# Mutating a nanobody against a phage tail assembly chaperone

The target was the phage tail assembly chaperone protein (E, or 41 or 14) from Aureimonas phyllosphaerae.

Target sequence: MRIDFTRTLQSINGVPLALEVNEDGTVKTPATLGSVATTAVMAPRVVNGETQAASGPEALRALSLSLRIYEATEPLEITAEDVVYLKERIAEHWTLPIVVGRAWQMLEGA

Starting nanobody, numbered sequentially along the chain: EVQLVESGGGVVQPGGSLRLSCVASRINFELHGMAWYRQTPGNQRDWLATILVNGATLYADSVKGRFTVSRDNAKNTVYLQMNSLRPEDTALYYCRDVLLGYWGQGTLVTVSS

Backbone model:
């Protein structure tokens, strides 16, 4: 699947979802699919309130995928297995419907 | 510019408690993990605690069981409750925005008899 990780996430009303705003309230740093995805896969995993240590293979997967996403300026070809992995990690980390829902739409081709 | 402003530092006797606050501006706070660090003169900043977007908390071994990190998203504030304070907890305490990497200016905690 080809996924554009540079796309911005939008709030319900279509305005870009800000991570950071300028002094005048305008968006300084928008949330992008890439930033949302890479933050999630590089975050500690937490199960039942406890941090889970990443195995070597898991850490390599997260890092390799994050680097490809971070460097991409064009739509990126990723496997269906990696799409499932990204969706799981994003839902675990962000939990908020506006972030998770928008990111899942983009990862499903919307 | 993002501003992180710590407060609540002061002088306390060993065994005492303090609660630190850090108020954030110009970030969409509920989307940011927040962390606490401390620094003594001549040393690097030591990580103490992190609170993630999903509410999960992580602690350094040196403070586990004594310090508690919490957040109030309605007030754009992260807290550090420090109990059973020891002289070796004397330091300048900083909050940090984990997502974007901004630092506060710090608040001084002194634990002495």
């Amino acid at each position: 699947m080809r996924i554009d990780f540079t796309r911005t996430l939008q709030s319900i009303n279509g305005v870009p979802l800000a991570l950071e705003v300028n002094e005048d309230g305008t968006v300084k740093t928008p949330a992008t699919l890439g930033s949302v995805a890479t933050t999630a896969v590089m975050a500690p995993r937490v199960v039942n309130g406890e941090t889970q240590a990443a195995s070597g293979p898991e850490a390599l997967r997260a890092l390799s995928l994050s680097l490809r996403i971070y460097e991409a300026t064009e739509p990126l070809e990723i496997t269906a297995e990696d799409v499932v992995y990204l969706k799981e990690r994003i839902a675990e980390h962000w939990t908020l419907p506006i972030v998770v829902g928008r990111a899942w739409q983009m990862l499903e081709g919307a | 510019e993002v501003q992180l402003v710590e407060s609540g530092g002061g002088v306390v006797q060993p065994g005492g408690s303090l609660r630190l606050s850090c108020v954030a501006s110009r970030i969409n706070f509920e989307l940011h993990g927040m962390a606490w660090y401390r620094q003594t003169p001549g040393n690097q900043r030591d990580w103490l605690a992190t609170i993630l977007v999903n509410g999960a908390t992580l602690y350094a071994d040196s403070v586990k069981g004594r310090f508690t990190v919490s957040r109030d998203n309605a007030k754009n504030t992260v807290y550090l409750q420090m109990n059973s304070l020891r002289p070796e907890d004397t330091a300048l305490y900083y909050c940090r925005d984990v997502l974007l990497g901004y630092w506060g200016q710090g608040t001084l905690v002194t634990v002495s008899s």

All structures and outcomes described here were predicted by computation, and none was verified by measurement.

Candidate 1. As a result of mutating the binder's leucine 100 to lysine, predicted affinity was lost. In this CDR3 position, both side chains lay against target Glu20. Lysine offered an opposite charge but formed no salt bridge, so it probably gave up leucine's nonpolar packing for little in return. The starting design remained the running best.

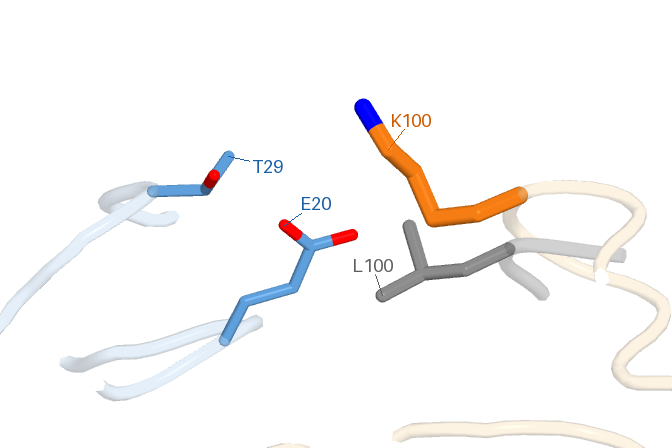
Leucine 100 to lysine, with the old side chain in gray, the new one in orange, and target Glu20 and Thr29 in blue. In every panel, a dashed line is a polar contact in that particular model; a bond that most other predictions lack is treated as absent in the text.

Candidate 2. With arginine 26 changed to phenylalanine in CDR1, the binder's modelled affinity increased. Arginine's salt bridge to target Glu23 disappeared, but the ring still rested on that residue, added packing against target Val21, and preserved the hydrogen bond between the two backbones at Val21. Nonpolar contact seemed to be worth more here than the charge pair. This became the running best.

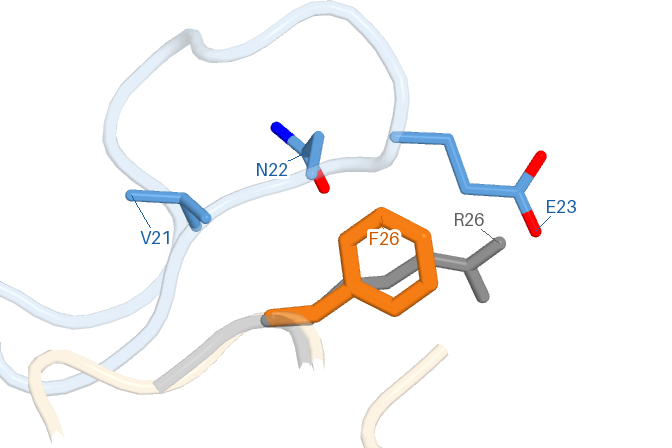
Arginine 26 to phenylalanine, beside target Val21, Asn22 and Glu23.

Candidate 3. Mutating phenylalanine 26 to histidine weakened predicted binding. Histidine kept the backbone hydrogen bond and touched the same target residues, Val21 and Glu23, so the contacts alone did not explain the loss. Its smaller, more polar ring may have made poorer use of that surface. Phe26 stayed.

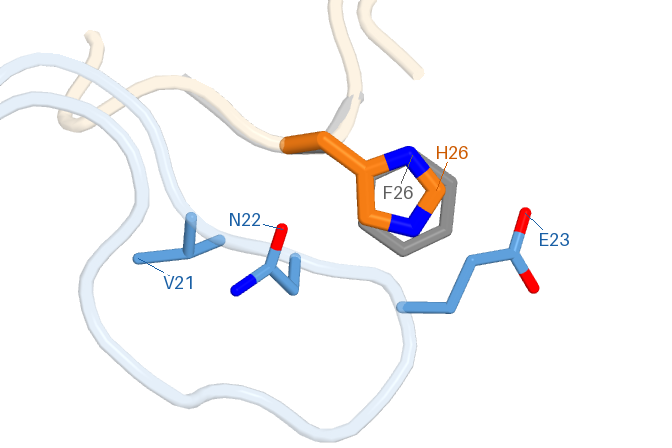
Phenylalanine 26 to histidine, beside target Val21, Asn22 and Glu23.

Candidate 4. Given two CDR2 mutations, valine 53 to tryptophan and alanine 56 to phenylalanine, the binder was expected to form a far less stable complex. Val53 had sat against target Trp94 and Ala56 against target Val46, but the variant could not be placed reliably on the target. Two much larger side chains may have crowded this patch, and neither was kept.

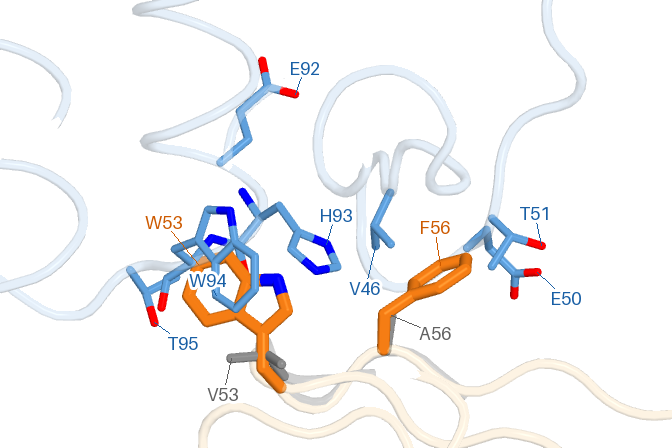
Valine 53 to tryptophan and alanine 56 to phenylalanine, overlaid on the earlier design's pose near target Val46, Thr51 and Trp94.

Candidate 5. The change of leucine 99 to threonine cost the binder predicted affinity. From CDR3, leucine had reached both Leu19 and Thr39 of the target, whereas threonine only grazed Leu19. The shorter, polar side chain apparently could not fill the same space, and Leu99 was retained.

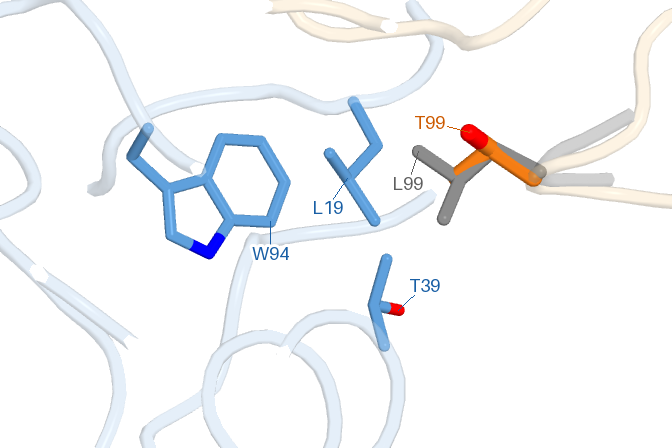
Leucine 99 to threonine, with target Leu19, Thr39 and Trp94.

Candidate 6. For the variant combining leucine 31 to isoleucine and leucine 99 to isoleucine, computed affinity decreased sharply. In CDR1, position 31 kept target Leu19 and Trp94 but traded Leu17 for Leu96. Position 99 kept target Leu19 and traded Thr39 for Trp94. Isoleucine is about as hydrophobic as leucine but branches closer to the backbone, so shape probably mattered at one or both sites. Both leucines stayed.

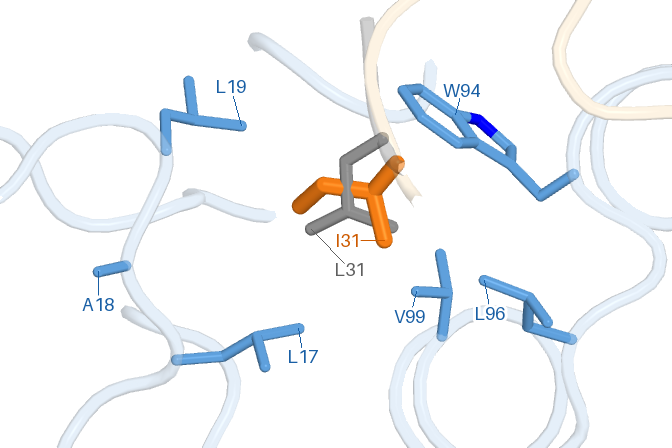
Leucine 31 to isoleucine, among target Leu17, Leu19, Trp94 and Leu96.

Candidate 7. Mutating asparagine 28 to isoleucine and glutamate 30 to leucine, both in CDR1, greatly weakened modelled binding. Ile28 kept the backbone hydrogen bond with target Leu19, but merely leaned on target Ala18, whose backbone asparagine had hydrogen-bonded. Leu30 hardly reached target Leu96, where glutamate had packed. Either loss could have outweighed the added hydrophobicity, and the pair was dropped.

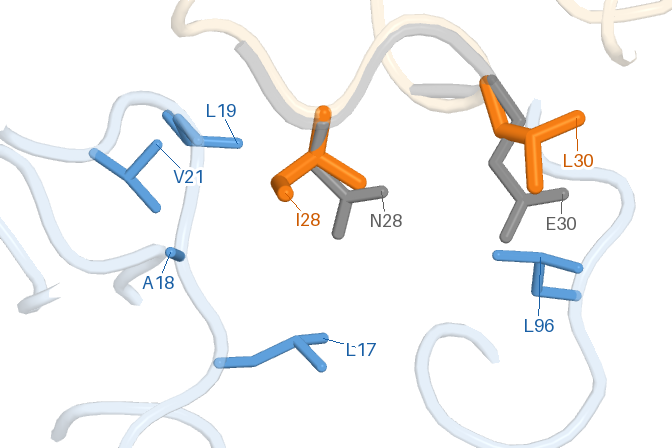
Asparagine 28 to isoleucine and glutamate 30 to leucine, with target Ala18, Leu19 and Leu96.

Candidate 8. Once the binder acquired phenylalanine 26 to arginine and leucine 52 to glutamine, the complex was predicted to be about as stable as before. Arg26 regained the salt bridge to target Glu23 and lost the packing on Val21. In CDR2, Gln52 hydrogen-bonded to the backbone of target Pro44, which leucine had only brushed, and binder Leu58 gained contact with target Val46. Since arginine alone had been poorer than phenylalanine, glutamine may have offset its cost. The running best was unchanged.

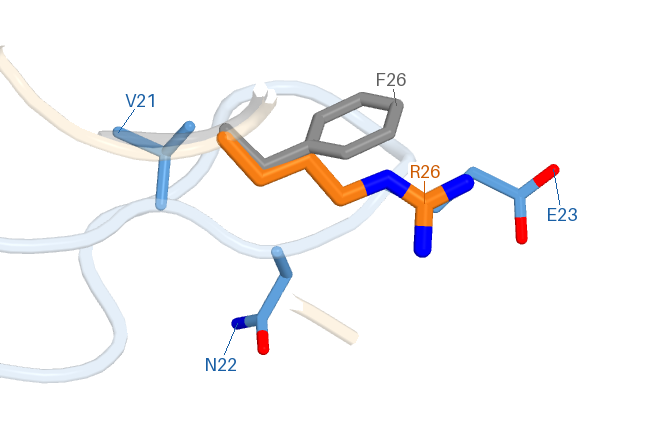
Phenylalanine 26 to arginine, beside target Val21, Asn22 and Glu23.

Candidate 9. As a result of changing leucine 31 to phenylalanine and tyrosine 102 to asparagine, much predicted affinity was lost. Leu31 had nestled among target Leu17, Leu19 and Trp94, while Tyr102 in CDR3 had both lain against and hydrogen-bonded to target Glu20. No dependable binding arrangement emerged for the variant, which was set aside. The ring may have been too bulky at 31, or asparagine too short at 102.

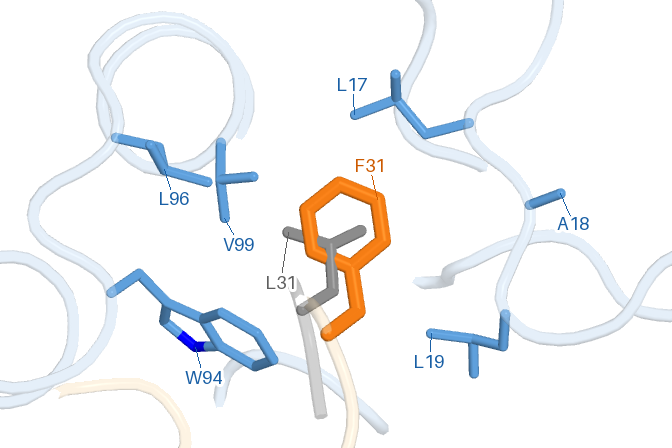
Leucine 31 to phenylalanine, among target Leu17, Leu19 and Trp94.

Candidate 10. The modelled affinity of the variant carrying leucine 52 to asparagine and valine 53 to alanine fell steeply. Position 52 exchanged a faint contact with target Pro44 for a faint one with Val46. Ala53 made no consistent contact, whereas valine had rested on target Trp94. Losing that packing was a plausible cause, though the two effects were not separated. Neither mutation was carried forward.

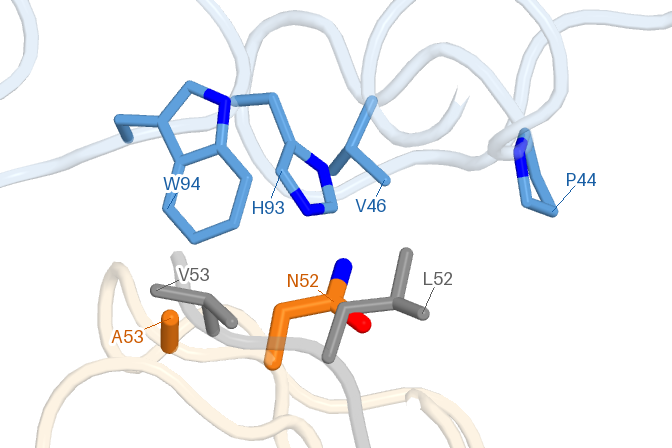
Leucine 52 to asparagine and valine 53 to alanine, with target Pro44, Val46, His93 and Trp94.

Candidate 11. Together, leucine 31 to glutamine and tyrosine 102 to histidine severely weakened predicted binding. The variant's position on the target was too uncertain for new contacts to be read. An amide would probably suit the target's hydrophobic Leu17, Leu19 and Trp94 poorly, and histidine might not reproduce tyrosine's hydrogen bond to target Glu20. The running best stood.

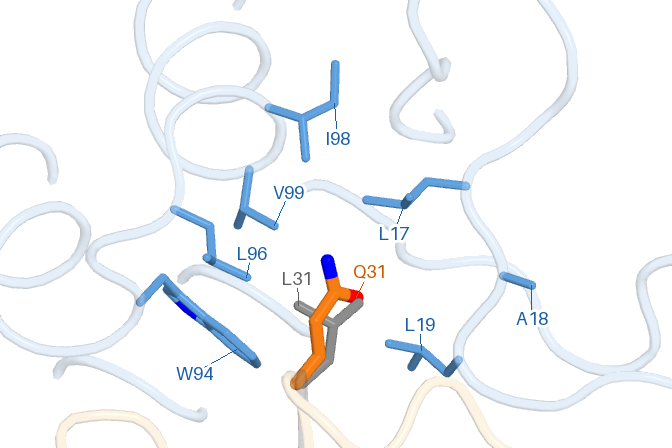
Leucine 31 to glutamine, overlaid on the earlier design's pose among target Leu17, Leu19 and Trp94.

Candidate 12. With leucine 52 mutated to histidine, the complex was expected to be less stable. Histidine skimmed target Val46 much as leucine had skimmed Pro44, but its neighbours suffered. Binder Asn54 lost its hydrogen bond to the backbone of target Glu92, and binder Leu58 came away from target Pro44. A residue with little contact of its own thus seemed to influence how CDR2 sat. Leu52 was kept.

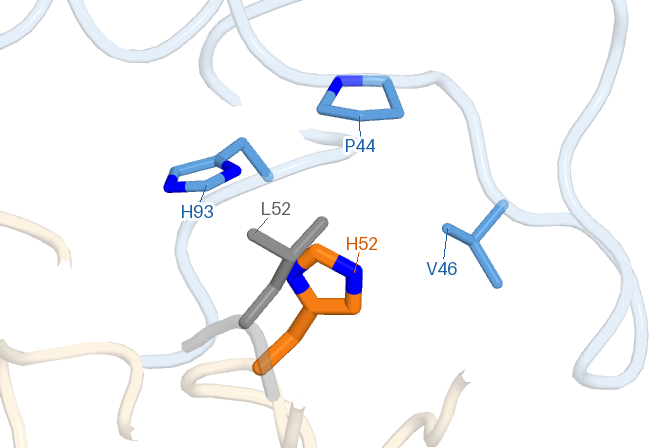
Leucine 52 to histidine, near target Pro44, Val46 and His93.

Candidate 13. Through the mutations phenylalanine 26 to leucine and asparagine 54 to glycine, predicted affinity was gained. Leu26 preserved the packing on target Val21 and Glu23 and the backbone hydrogen bond. Gly54, in CDR2, gave up the hydrogen bond to target Glu92 and only lightly met His93 and Thr95, while binder Leu31 lost contact with target Trp94. These contacts did not explain the gain. Glycine may have relaxed the loop, but neither mutation could be credited alone. Both entered the new running best.

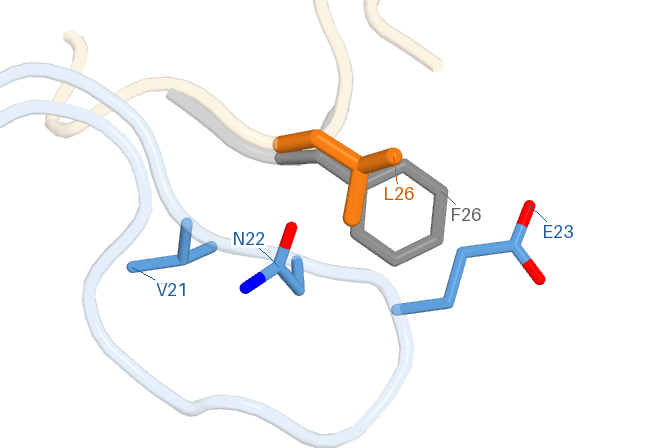
Phenylalanine 26 to leucine, beside target Val21, Asn22 and Glu23.

Candidate 14. When leucine 31 to asparagine was paired with leucine 58 to phenylalanine, computed affinity decreased greatly. Leu31 had been touching target Leu17 and Leu19, and Leu58 in CDR2 had covered target Pro44 and Thr51. The variant had no trustworthy placement and was discarded. Polarity at 31 or bulk at 58 could have been responsible.

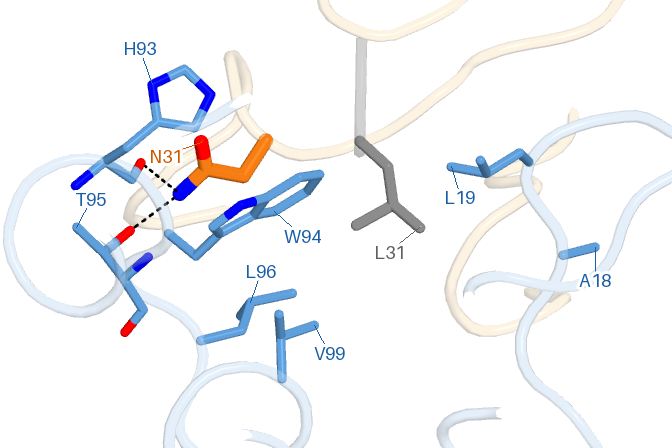
Leucine 31 to asparagine, near target Leu19, Trp94 and Leu96.

Candidate 15. Changing leucine 26 to arginine weakened modelled binding by a wide margin. Arginine retained the contacts with target Val21 and Glu23 and added a salt bridge to the latter. Elsewhere, binder Leu99 lost a contact with target Trp94 that it made in the running best. The local contacts did not account for so large a drop, but the direction agreed with a preference for nonpolar residues at 26, perhaps because stripping water from a charge is costly. Leu26 remained.

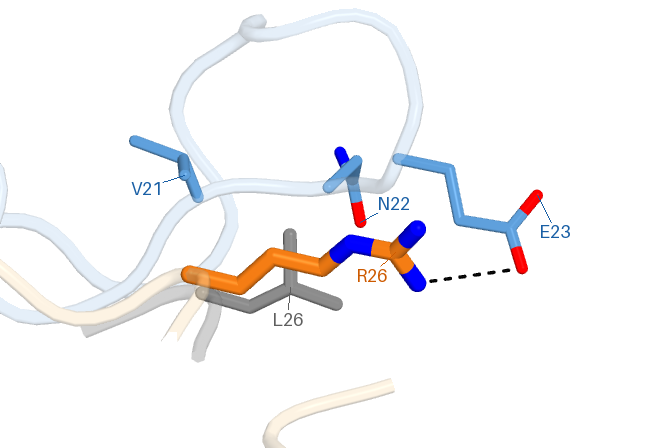
Leucine 26 to arginine, beside target Val21, Asn22 and Glu23.

Candidate 16. After valine 53 was mutated to leucine, the predicted complex was far less stable. Both residues pressed against target Trp94, so no lost contact explained the result. Alongside the paired mutations that had put alanine and tryptophan here, it suggested a site fitted to valine's compact, branched shape. Val53 stayed.

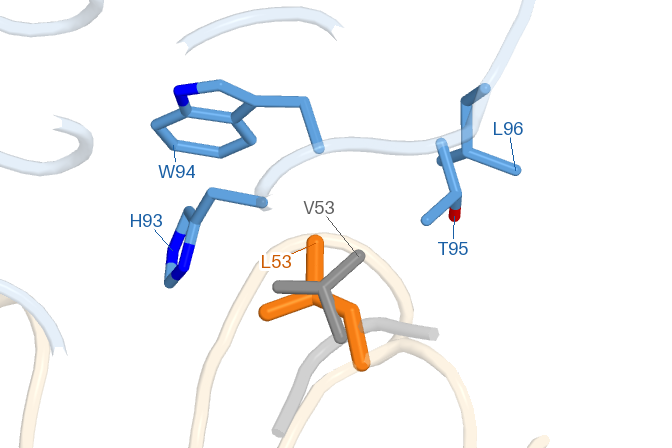
Valine 53 to leucine, with target His93, Trp94, Thr95 and Leu96.

Candidate 17. As a result of mutating leucine 52 to lysine, the binder lost much of its expected affinity. Leucine had lightly touched target Pro44, Val46, Thr51 and His93, while lysine grazed only Val46 and His93. Binder Ala56 lost target Val46, and binder Leu58 shifted onto it from Pro44 and Thr51. As with histidine, the harm seemed to pass through neighbouring residues, and the mutation was not kept.

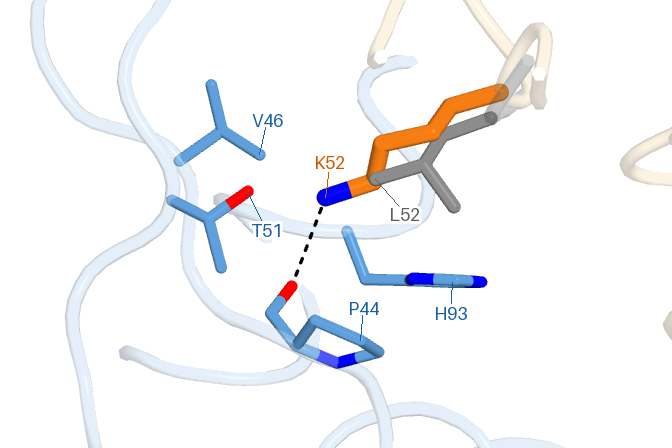
Leucine 52 to lysine, near target Pro44, Val46, Thr51 and His93.

Candidate 18. Mutating alanine 56 to phenylalanine weakened predicted binding. The ring lay against target Val46, as the methyl group had, and found no additional partner. The contacts gave no clear cause, though the extra bulk may have been awkward to accommodate. Ala56 was retained.

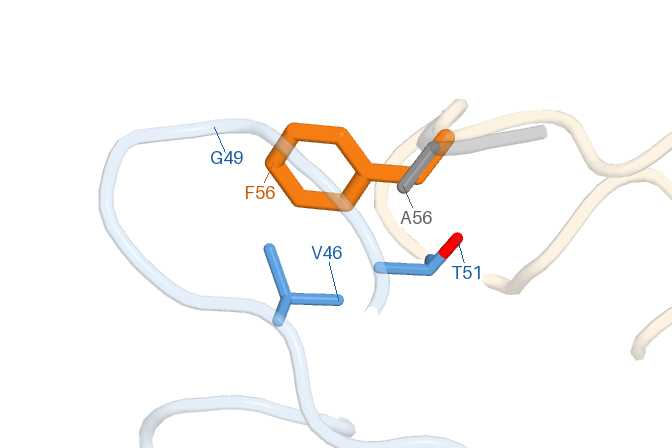
Alanine 56 to phenylalanine, near target Val46, Gly49 and Thr51.

The best design overall was candidate 13, which differed from the start by arginine 26 to leucine and asparagine 54 to glycine. It was predicted to bind better than the starting nanobody, and its interface was modelled with confidence.

Final sequence: EVQLVESGGGVVQPGGSLRLSCVASLINFELHGMAWYRQTPGNQRDWLATILVGGATLYADSVKGRFTVSRDNAKNTVYLQMNSLRPEDTALYYCRDVLLGYWGQGTLVTVSS

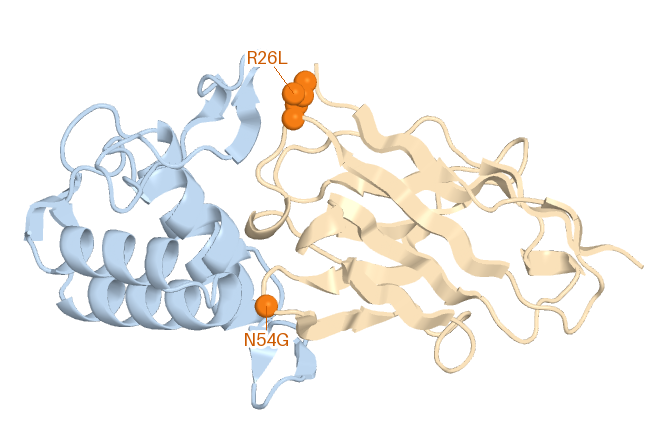
The whole final complex, with the target in pale blue, the binder in pale orange, and the side chains that differ from the start as orange spheres.

In CDR1, the predictions favored a nonpolar residue, leucine or phenylalanine, at position 26 against target Val21 and Glu23. The best design also held the target's backbone at Ala18, Leu19 and Val21 through hydrogen bonds from binder Leu26, Asn28 and His32. Binder Leu31 and Leu99 supplied hydrophobic packing around target Leu19, while binder Leu100 and Tyr102 covered target Glu20. The case for keeping Asn28, Glu30, Leu31, Leu58 and Tyr102 in the binder rested on paired mutations, so their individual importance remained uncertain.

In CDR2, the predictions favored compact side chains: valine at 53 on target Trp94, alanine at 56 on target Val46 and, at least alongside Leu26, glycine at 54. Leucine suited position 52, with glutamine a possible alternative. The predictions argued against enlarging 53 or 56, putting histidine or lysine at 52, shortening 99 to a polar residue, and placing a positive charge at 26 or 100 merely because a target glutamate lay nearby.